The binder covers a patch of its target made of one face of a helix and the loops beside it. The helix displays methionine, leucine and alanine side chains with charged residues at the edges, while the loops offer exposed backbone groups. The target is a PTS EIIB type-4 domain-containing protein from Bacillota, and the sequence shown may be a single domain of it.

Target sequence: MVELCRIDDRLLHGQVAVTWVGAVAPEAILIANDEAATNEMSKLALKMAKPAGVKLAVKTIDEAAALLNNPKAAKIKIFLITRTIQDTLRLVSMTDQIHRVNIGGVKNKEGGKMIAAAVCLDNDDLHDLMKLRKRVDEVELRMVPTEHRISIDKYLREEEVEV

Starting design, an 89-residue minibinder: SREELLRELLEILAEYLESNGRSAVFEIYFDRDSGAFFYFFDVDGADRRIVEQLVSSFENMDDEELEELESFSEEELRELIREFLEQVQ

Computed backbone of the complex, before any changes:
């Protein structure tokens, strides 16, 4: 069972990833990213960086969907990490096992609006988040587990100017 | 050998730390009687955790991972350490 899906442009990084692993307390971390899964050096670097006491799998988006659709995965507490909103949307189009999404990091880009210290959203991101929100129960924004949850729904209405 | 490979990884890591104005001194010994590695690091506090993570991950590698690592060129080992640092920092 996927306990949480976190979007983080740095994947499994530093003390931020370790604090989320502590809060989620997973049996396994699943990193779903085509580039990382198909580059043996990147995969090894991620394996070397994983927290102690937890299993790690690095899979392509297609492989991650197949893994999550396998009934055996329902018995495993999984912390799922994706790099981008677009990858996450692609993943939920192939599996119904993802219910809660945390936005932890979205890469800064030209034409994007910074809505948090590590989260930059452009119009394409907002469009994809609207699609994602229809497929999952919750999309929330927090950098660390101890922050208050902010529903992404607040930002999906940004075309309307607030007084 | 495994000792030589770990030493090469640690030398590359030390090179990165020194390029950022931090000092790293380490020694590694293989004890034939016990079959164990003994190692010492003189590094800054936060950098010590990074060194310990590298050593721990290396000690826990299976045969397939070690074969892959042994097949890497020096340039590939440097890239591996760079990517590792991006994840642990």
């Amino acid at each position: 069972m996927v306990e949480l899906c976190r979007i983080d442009d740095r994947l499994l990084h530093g003390q931020v990833a370790v604090t989320w692993v502590g809060a989620v307390a997973p049996e396994a971390i699943l990193i779903a990213n085509d580039e990382a899964a198909t580059n043996e050096m990147s995969k090894l670097a991620l394996k070397m960086a994983k927290p102690a006491g937890v299993k790690l799998a690095v899979k392509t988006i297609d492989e991650a969907a197949a893994l999550l659709n396998n009934p055996k995965a329902a018995k495993i507490k999984i912390f799922l990490i994706t790099r981008t909103i677009q990858d996450t949307l692609r993943l939920v189009s192939m599996t119904d096992q993802i219910h809660r999404v945390n936005i932890g990091g979205v890469k800064n880009k030209e034409g994007g609006k910074m809505i948090a210290a590590a989260v930059c959203l452009d119009n394409d991101d907002l469009h994809d988040l609207m699609k994602l929100r229809k497929r999952v129960d919750e999309v929330e924004l927090r950098m660390v587990p101890t922050e208050h949850r902010i529903s992404i729904d607040k930002y999906l209405r940004e075309e309307e100017v607030e007084v | 050998s495994r000792e030589e490979l770990l030493r090469e990884l640690l030398e590359i890591l030390a090179e990165y730390l020194e390029s950022n104005g931090r000092s790293a001194v380490f020694e590694i010994y293989f004890d034939r009687d016990s079959g164990a590695f003994f190692y010492f690091f003189d590094v800054d506090g936060a950098d010590r955790r990074i060194v310990e993570q590298l050593v721990s991950s290396f000690e826990n590698m299976d045969d397939e991972e070690l074969e892959e690592l042994e097949s890497f060129s020096e340039e590939e080992l440097r890239e591996l350490i760079r990517e590792f640092l991006e994840q642990v920092q």

All structures and binding effects here are computed, not measured, and may be mistaken. Each candidate is made from the incumbent, the best design so far, and is compared with it. Mutations are always in the binder.

## Candidate 1: position 84

Q: What happens when Phe84, in the binder's fourth helix, is mutated to Val?

A: A large predicted loss follows. Phe84 rests against the target's Met48 and Ala49, whereas the valine variant cannot be placed reliably on the target. Valine is probably too short to fill the ring's space, and its branched shape is less suited to a helix. The incumbent stays.

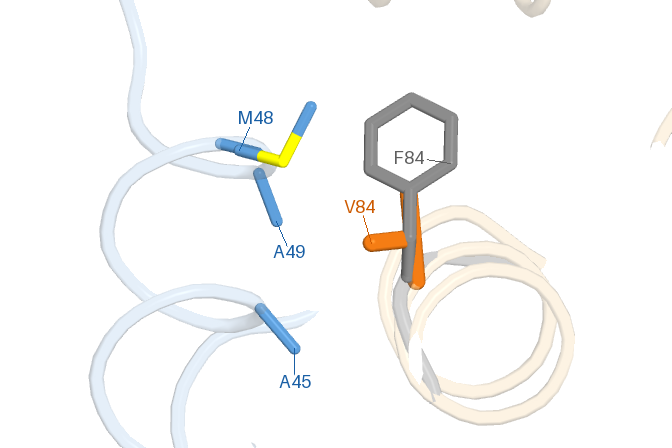
Phe84 to Val beside the target's Ala45, Met48 and Ala49, with the old side chain gray, the new one orange and target residues blue. Each close-up shows one of several predicted models, with close polar atoms joined by dashes; the text counts only contacts that most of the models share.

## Candidate 2: position 69

Q: How does Leu69 to Ile, in the third helix, fare?

A: Predicted binding is about the same. Leu69 only grazes the target's Leu44, while isoleucine settles against it, and the binder's Glu83 adds a hydrogen bond to the backbone of target Ser42. Either hydrophobic shape seems acceptable here, and the mutation is not kept.

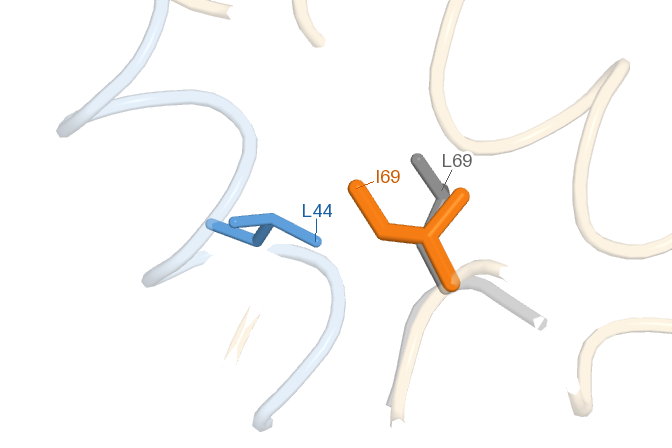
Leu69 to Ile next to the target's Leu44.

## Candidate 3: position 79

Q: What does Glu79 to Gln do in the fourth helix?

A: It makes no real difference in silico. Both side chains lie against the target's Met41, which suggests that this contact depends on their similar carbon stems and has little use for the charge. Glu79 remains.

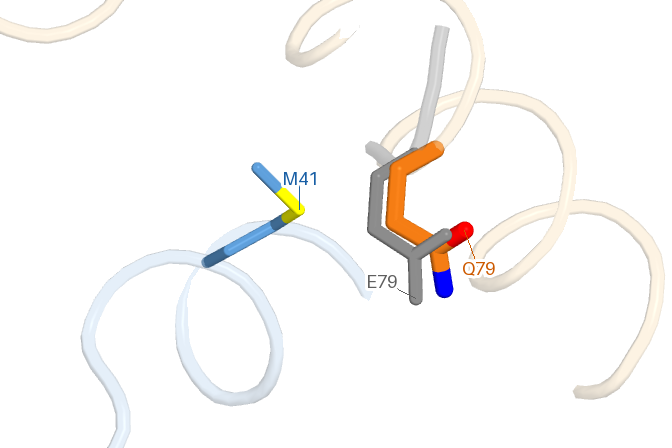
Glu79 to Gln alongside the target's Met41.

## Candidate 4: position 83

Q: What comes of reversing a charge in the fourth helix with Glu83 to Arg?

A: The candidate performs on a par with the incumbent in silico. Glu83 touches and hydrogen-bonds to the target's Ser42. Arginine keeps a hydrogen bond there, leans on target Met41 and forms a salt bridge with target Glu35.

However, the binder's Phe84 loses target Ala49, and its Gln87 loses hydrogen bonds to the backbone of target Arg10 and Leu12. The gains and losses may cancel, and the mutation is set aside.

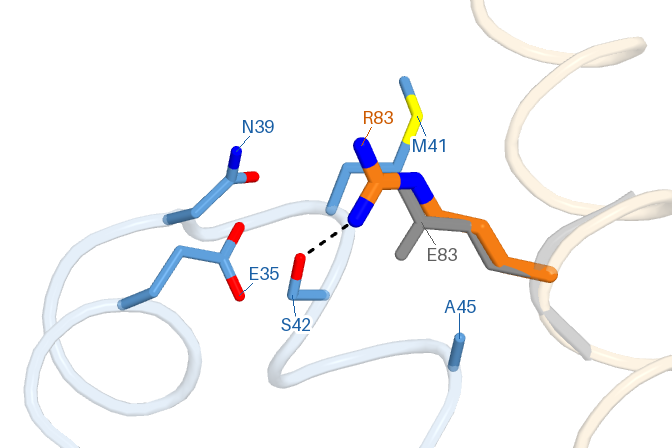
Glu83 to Arg among the target's Glu35, Asn39, Met41, Ser42 and Ala45.

## Candidate 5: position 57

Q: What is the effect of Ser57 to Tyr in the second helix?

A: It is predicted to impair binding. Ser57 sits against the target's Met48, and tyrosine reaches Lys47 as well. Meanwhile the binder's Met61 comes off target Met48, its Phe84 comes off target Ala49, and its Gln53 shifts a hydrogen bond from the backbone of target Lys50 to that of Ala49. The ring seems to unsettle its neighbours, so Ser57 stays.

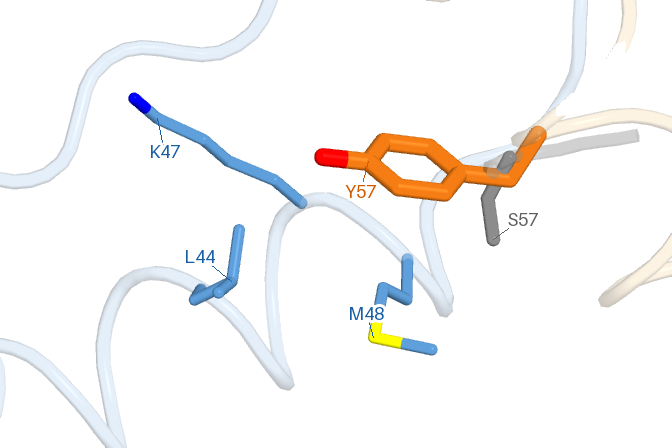
Ser57 to Tyr near the target's Leu44, Lys47 and Met48.

## Candidate 6: position 76

Q: Does shortening a fourth-helix side chain with Glu76 to Asp matter?

A: Expected affinity is essentially unchanged. Aspartate retains both the negative charge and the contact with the target's Met41, so the extra length appears dispensable. The incumbent keeps Glu76.

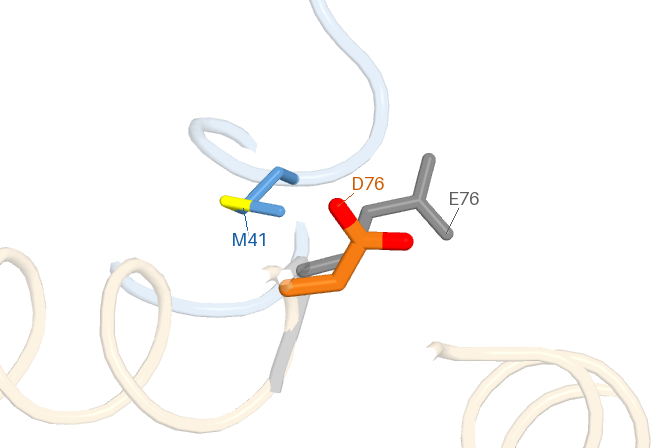
Glu76 to Asp beside the target's Met41.

## Candidate 7: position 86

Q: How does Glu86 to Arg, late in the fourth helix, compare?

A: It underperforms in silico. Position 86 hydrogen-bonds to the target's Arg10 through its own backbone, and that bond survives. The new positive charge, though, lies near the target's Arg83, and the binder's Glu83 loses its hydrogen bond to target Ser42. Repulsion between the arginines is a plausible cause, and the mutation is dropped.

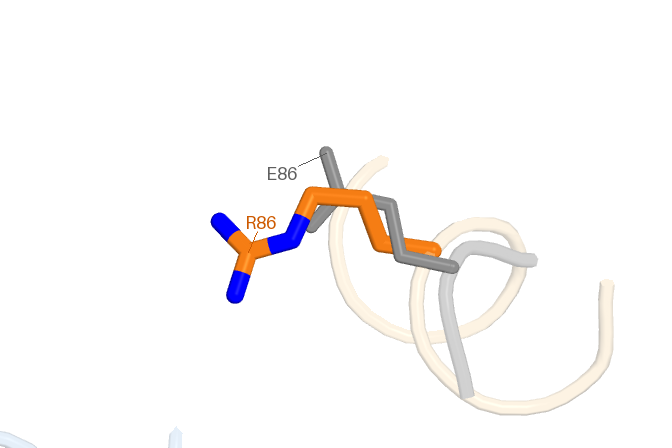
Glu86 to Arg, with no target residue close enough to be drawn.

## Candidate 8: position 80

Q: What follows from Leu80 to Asp, in the middle of the fourth helix?

A: The candidate is predicted to bind far worse. Leu80 nestles among the target's Met41, Leu44, Ala45 and Met48, and with aspartate no dependable binding arrangement emerges. Burying a charge among these nonpolar groups would strip it of water without offering a partner, which likely explains the result. Leu80 stays.

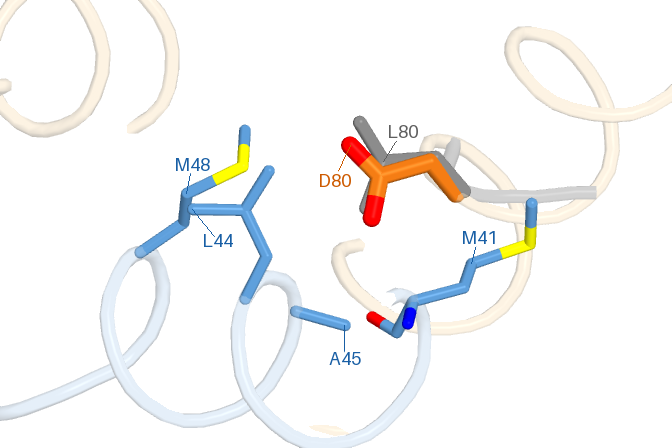
Leu80 to Asp, laid onto the earlier design's pose, with the target's Met41, Leu44, Ala45 and Met48.

## Candidate 9: positions 83 and 89

Q: What happens when Glu83 to Tyr is combined with Gln89 to Leu at the binder's tail?

A: The pair is expected to reduce affinity sharply. In the incumbent, Glu83 bonds to the target's Ser42, and Gln89 brushes its Arg10, His13 and Gly14. The variant's position on the target is too uncertain to read contacts from. Neither mutation can be blamed individually, and both are discarded.

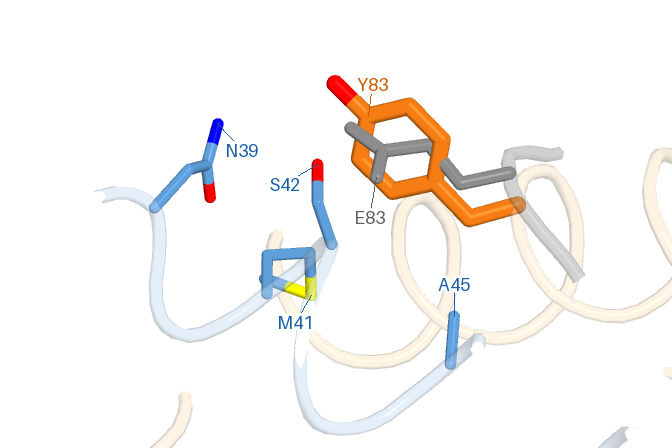
Glu83 to Tyr near the target's Asn39, Met41, Ser42 and Ala45.

## Candidate 10: positions 76 and 80

Q: How do Glu76 to Asp and Leu80 to Tyr fare together?

A: They bring a large predicted loss, with no trustworthy model of the complex. Both original residues contact the target's Met41, and Leu80 also meets its Leu44, Ala45 and Met48. Since Glu76 to Asp is neutral alone, tyrosine is the likely culprit. Its long ring and polar tip may not fit a site that suits leucine. The incumbent stands.

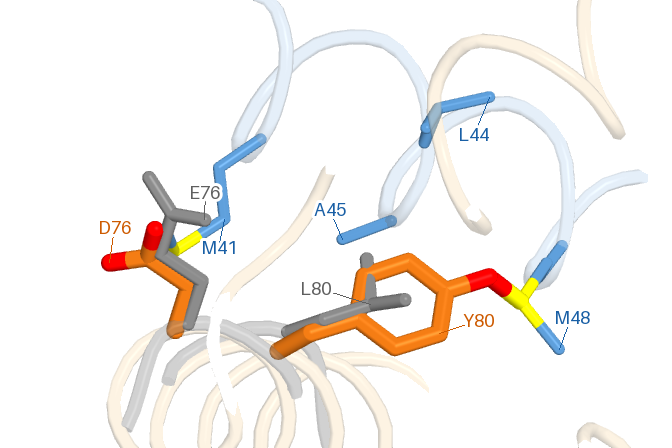
Leu80 to Tyr and Glu76 to Asp with the target's Met41, Leu44, Ala45 and Met48.

## Candidate 11: positions 80 and 89

Q: What about Leu80 to Pro with Gln89 to Glu?

A: This candidate underperforms badly in silico, and its placement on the target is unreliable. Proline removes leucine's reach into the hydrophobic patch and tends to break helices, so it is the natural suspect. Still, the new charge at the tail, where Gln89 skims the target loop around Arg10, is not tested alone. Neither mutation is kept.

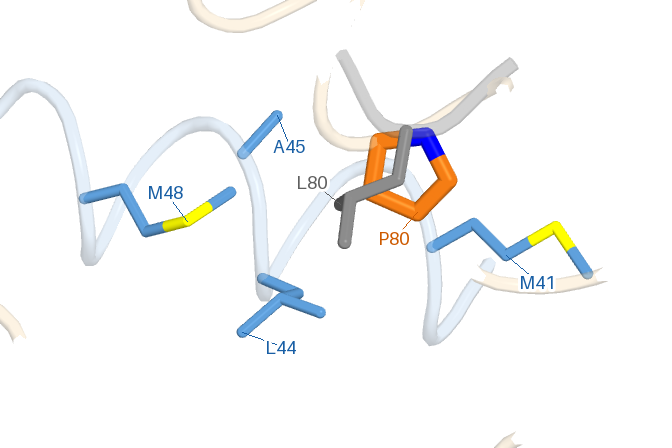
Leu80 to Pro facing the target's Met41, Leu44, Ala45 and Met48.

## Candidate 12: position 65

Q: What does Glu65 to Asp do in the third helix?

A: It is predicted to improve binding. Glu65 makes only glancing contact with the target's Leu44 and Lys47, whereas aspartate fits against Leu44 and forms a salt bridge with Lys47. The charge is the same, so the shorter side chain probably just positions it better. This candidate becomes the incumbent.

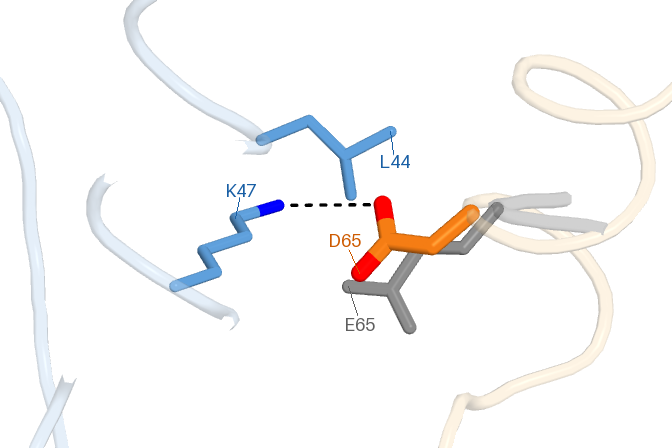
Glu65 to Asp beside the target's Leu44 and Lys47.

## Candidate 13: positions 88 and 89

Q: How does the binder's end respond to Val88 to Thr and Gln89 to Thr?

A: The result is a predicted loss. Thr88 keeps valine's contact with the target's Ala49. In the new incumbent, the backbone of Gln89 hydrogen-bonds to target Arg10 and Gly14, but Thr89 merely brushes them. The binder's Glu68 also leaves target Glu40, and its Gln87 leaves target Ala49. The end may be less well anchored, though the two mutations cannot be separated. Both are dropped.

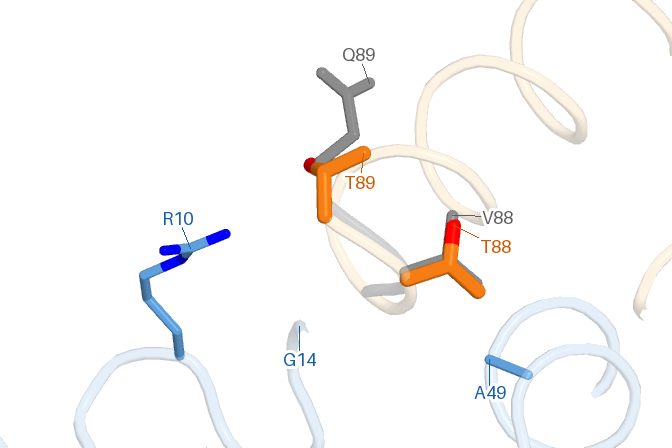
Val88 to Thr and Gln89 to Thr near the target's Arg10, Gly14 and Ala49.

## Candidate 14: position 87

Q: What is the outcome of Gln87 to Tyr in the fourth helix?

A: The candidate outperforms the incumbent in silico. Gln87 hydrogen-bonds to the backbone of the target's Arg10 and Leu12 and touches its Leu46 and Ala49. Tyrosine gives up those two bonds but lies against target Leu12, Ala45, Leu46 and Ala49, while the backbone bond to target Gly14 persists. The binder's Glu83 also gains contact with target Ala45.

Filling this nonpolar space between loop and helix seems worth more than the lost bonds. Tyr87 joins Asp65 in the incumbent.

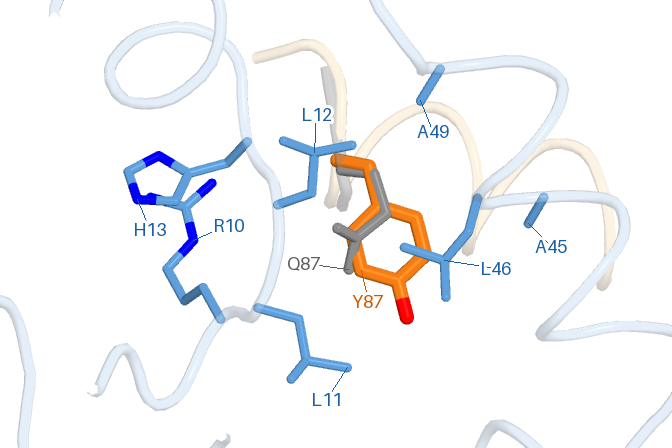
Gln87 to Tyr between the target's Arg10 to His13 loop and its Ala45, Leu46 and Ala49.

## Candidate 15: position 69

Q: How does Leu69 to Lys, in the third helix, fare?

A: It is expected to reduce affinity greatly. In the current incumbent Leu69 rests on the target's Leu44, but lysine makes no lasting contact with the target. The binder's Glu83 gains a bond to the backbone of target Ser42 and loses target Ala45. Given that isoleucine is tolerated earlier, the position appears to need a hydrophobic side chain. Leu69 stays.

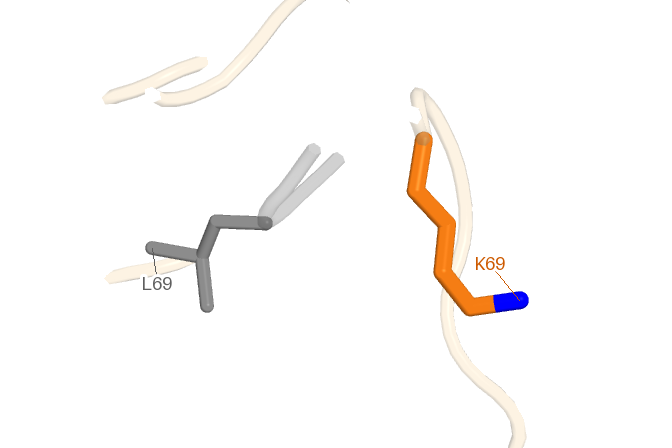
Leu69 to Lys, with the old binder laid onto the new pose and no target residue near enough to draw.

## Candidate 16: positions 53 and 57

Q: What do Gln53 to Trp and Ser57 to Phe do in the second helix?

A: Together they are predicted to impair binding severely. Gln53 hydrogen-bonds to the backbone of the target's Met48 and Lys50, while tryptophan only skims that region. Phe57 adds target Lys47 to serine's contact with Met48. The binder's Glu68 gains target Leu44, but its Met61 loses target Met48, as it does with Tyr57. Lost bonds and crowding may both contribute, and the incumbent is retained.

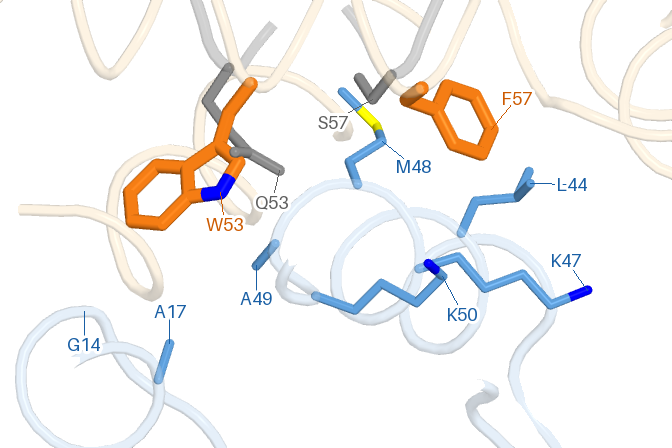
Gln53 to Trp and Ser57 to Phe near the target's Gly14, Ala17, Leu44 and Lys47 to Lys50.

## Candidate 17: positions 72 and 83

Q: What results from Phe72 to Tyr, in the loop before the fourth helix, with Glu83 to Leu?

A: The pair yields a predicted gain. Tyr72 covers the target's Met41 and Leu44 just as phenylalanine does. Leu83 trades glutamate's contacts with target Ser42 and Ala45, including a hydrogen bond, for contact with Met41. The binder's Tyr87 and Val88 both lose target Ala49.

More hydrophobic cover for target Met41 could help, but the contacts do not clearly explain the result, and neither mutation is tested alone. Both are carried forward.

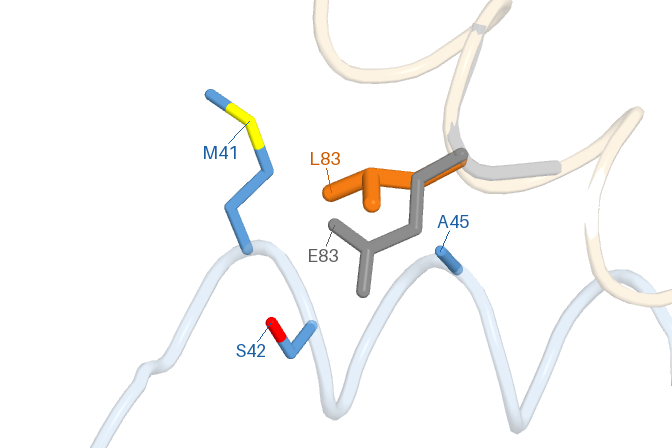
Glu83 to Leu beside the target's Met41, Ser42 and Ala45.

## The best design

Candidate 17 is the best overall, combining Glu65 to Asp, Phe72 to Tyr, Glu83 to Leu and Gln87 to Tyr. It is predicted to bind far better than the starting design, and its interface is modelled with confidence.

Final sequence: SREELLRELLEILAEYLESNGRSAVFEIYFDRDSGAFFYFFDVDGADRRIVEQLVSSFENMDDEDLEELESYSEEELRELIRLFLEYVQ

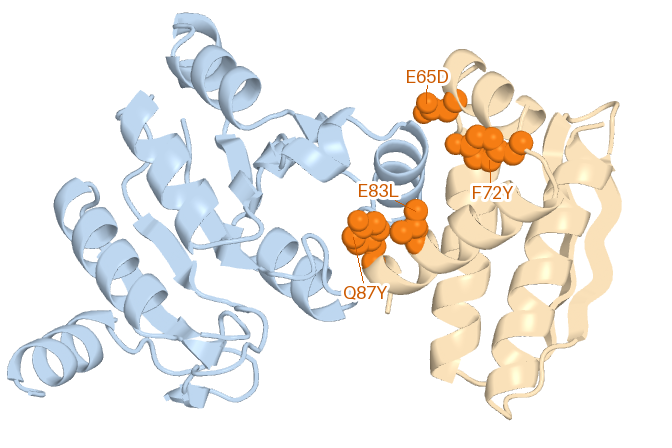
The whole final complex, with the target pale blue, the binder pale orange and side chains that differ from the start as orange spheres.

## What this target wants

The predictions favor close hydrophobic coverage of the target's Met41, Leu44, Ala45 and Met48. On the binder, that means leucine at 80, a large nonpolar side chain such as phenylalanine at 84, and leucine or isoleucine at 69. Tyrosine at 87 extends the coverage to the target's Leu12 and Leu46, and Tyr72 with Leu83 is favored as a pair. Binder positions 76 and 79 tolerate conservative swaps.

Around the edge, the predictions favor the binder's Asp65 opposite target Lys47, and support keeping Gln53, a small residue at 57, and the backbone bonds from the binder's end to target Arg10 and Gly14.

They argue against aspartate at binder position 80, and probably tyrosine or proline there too. Also best avoided are valine at 84, lysine at 69, bulky rings at 57, and a positive charge at 86, near the target's Arg83.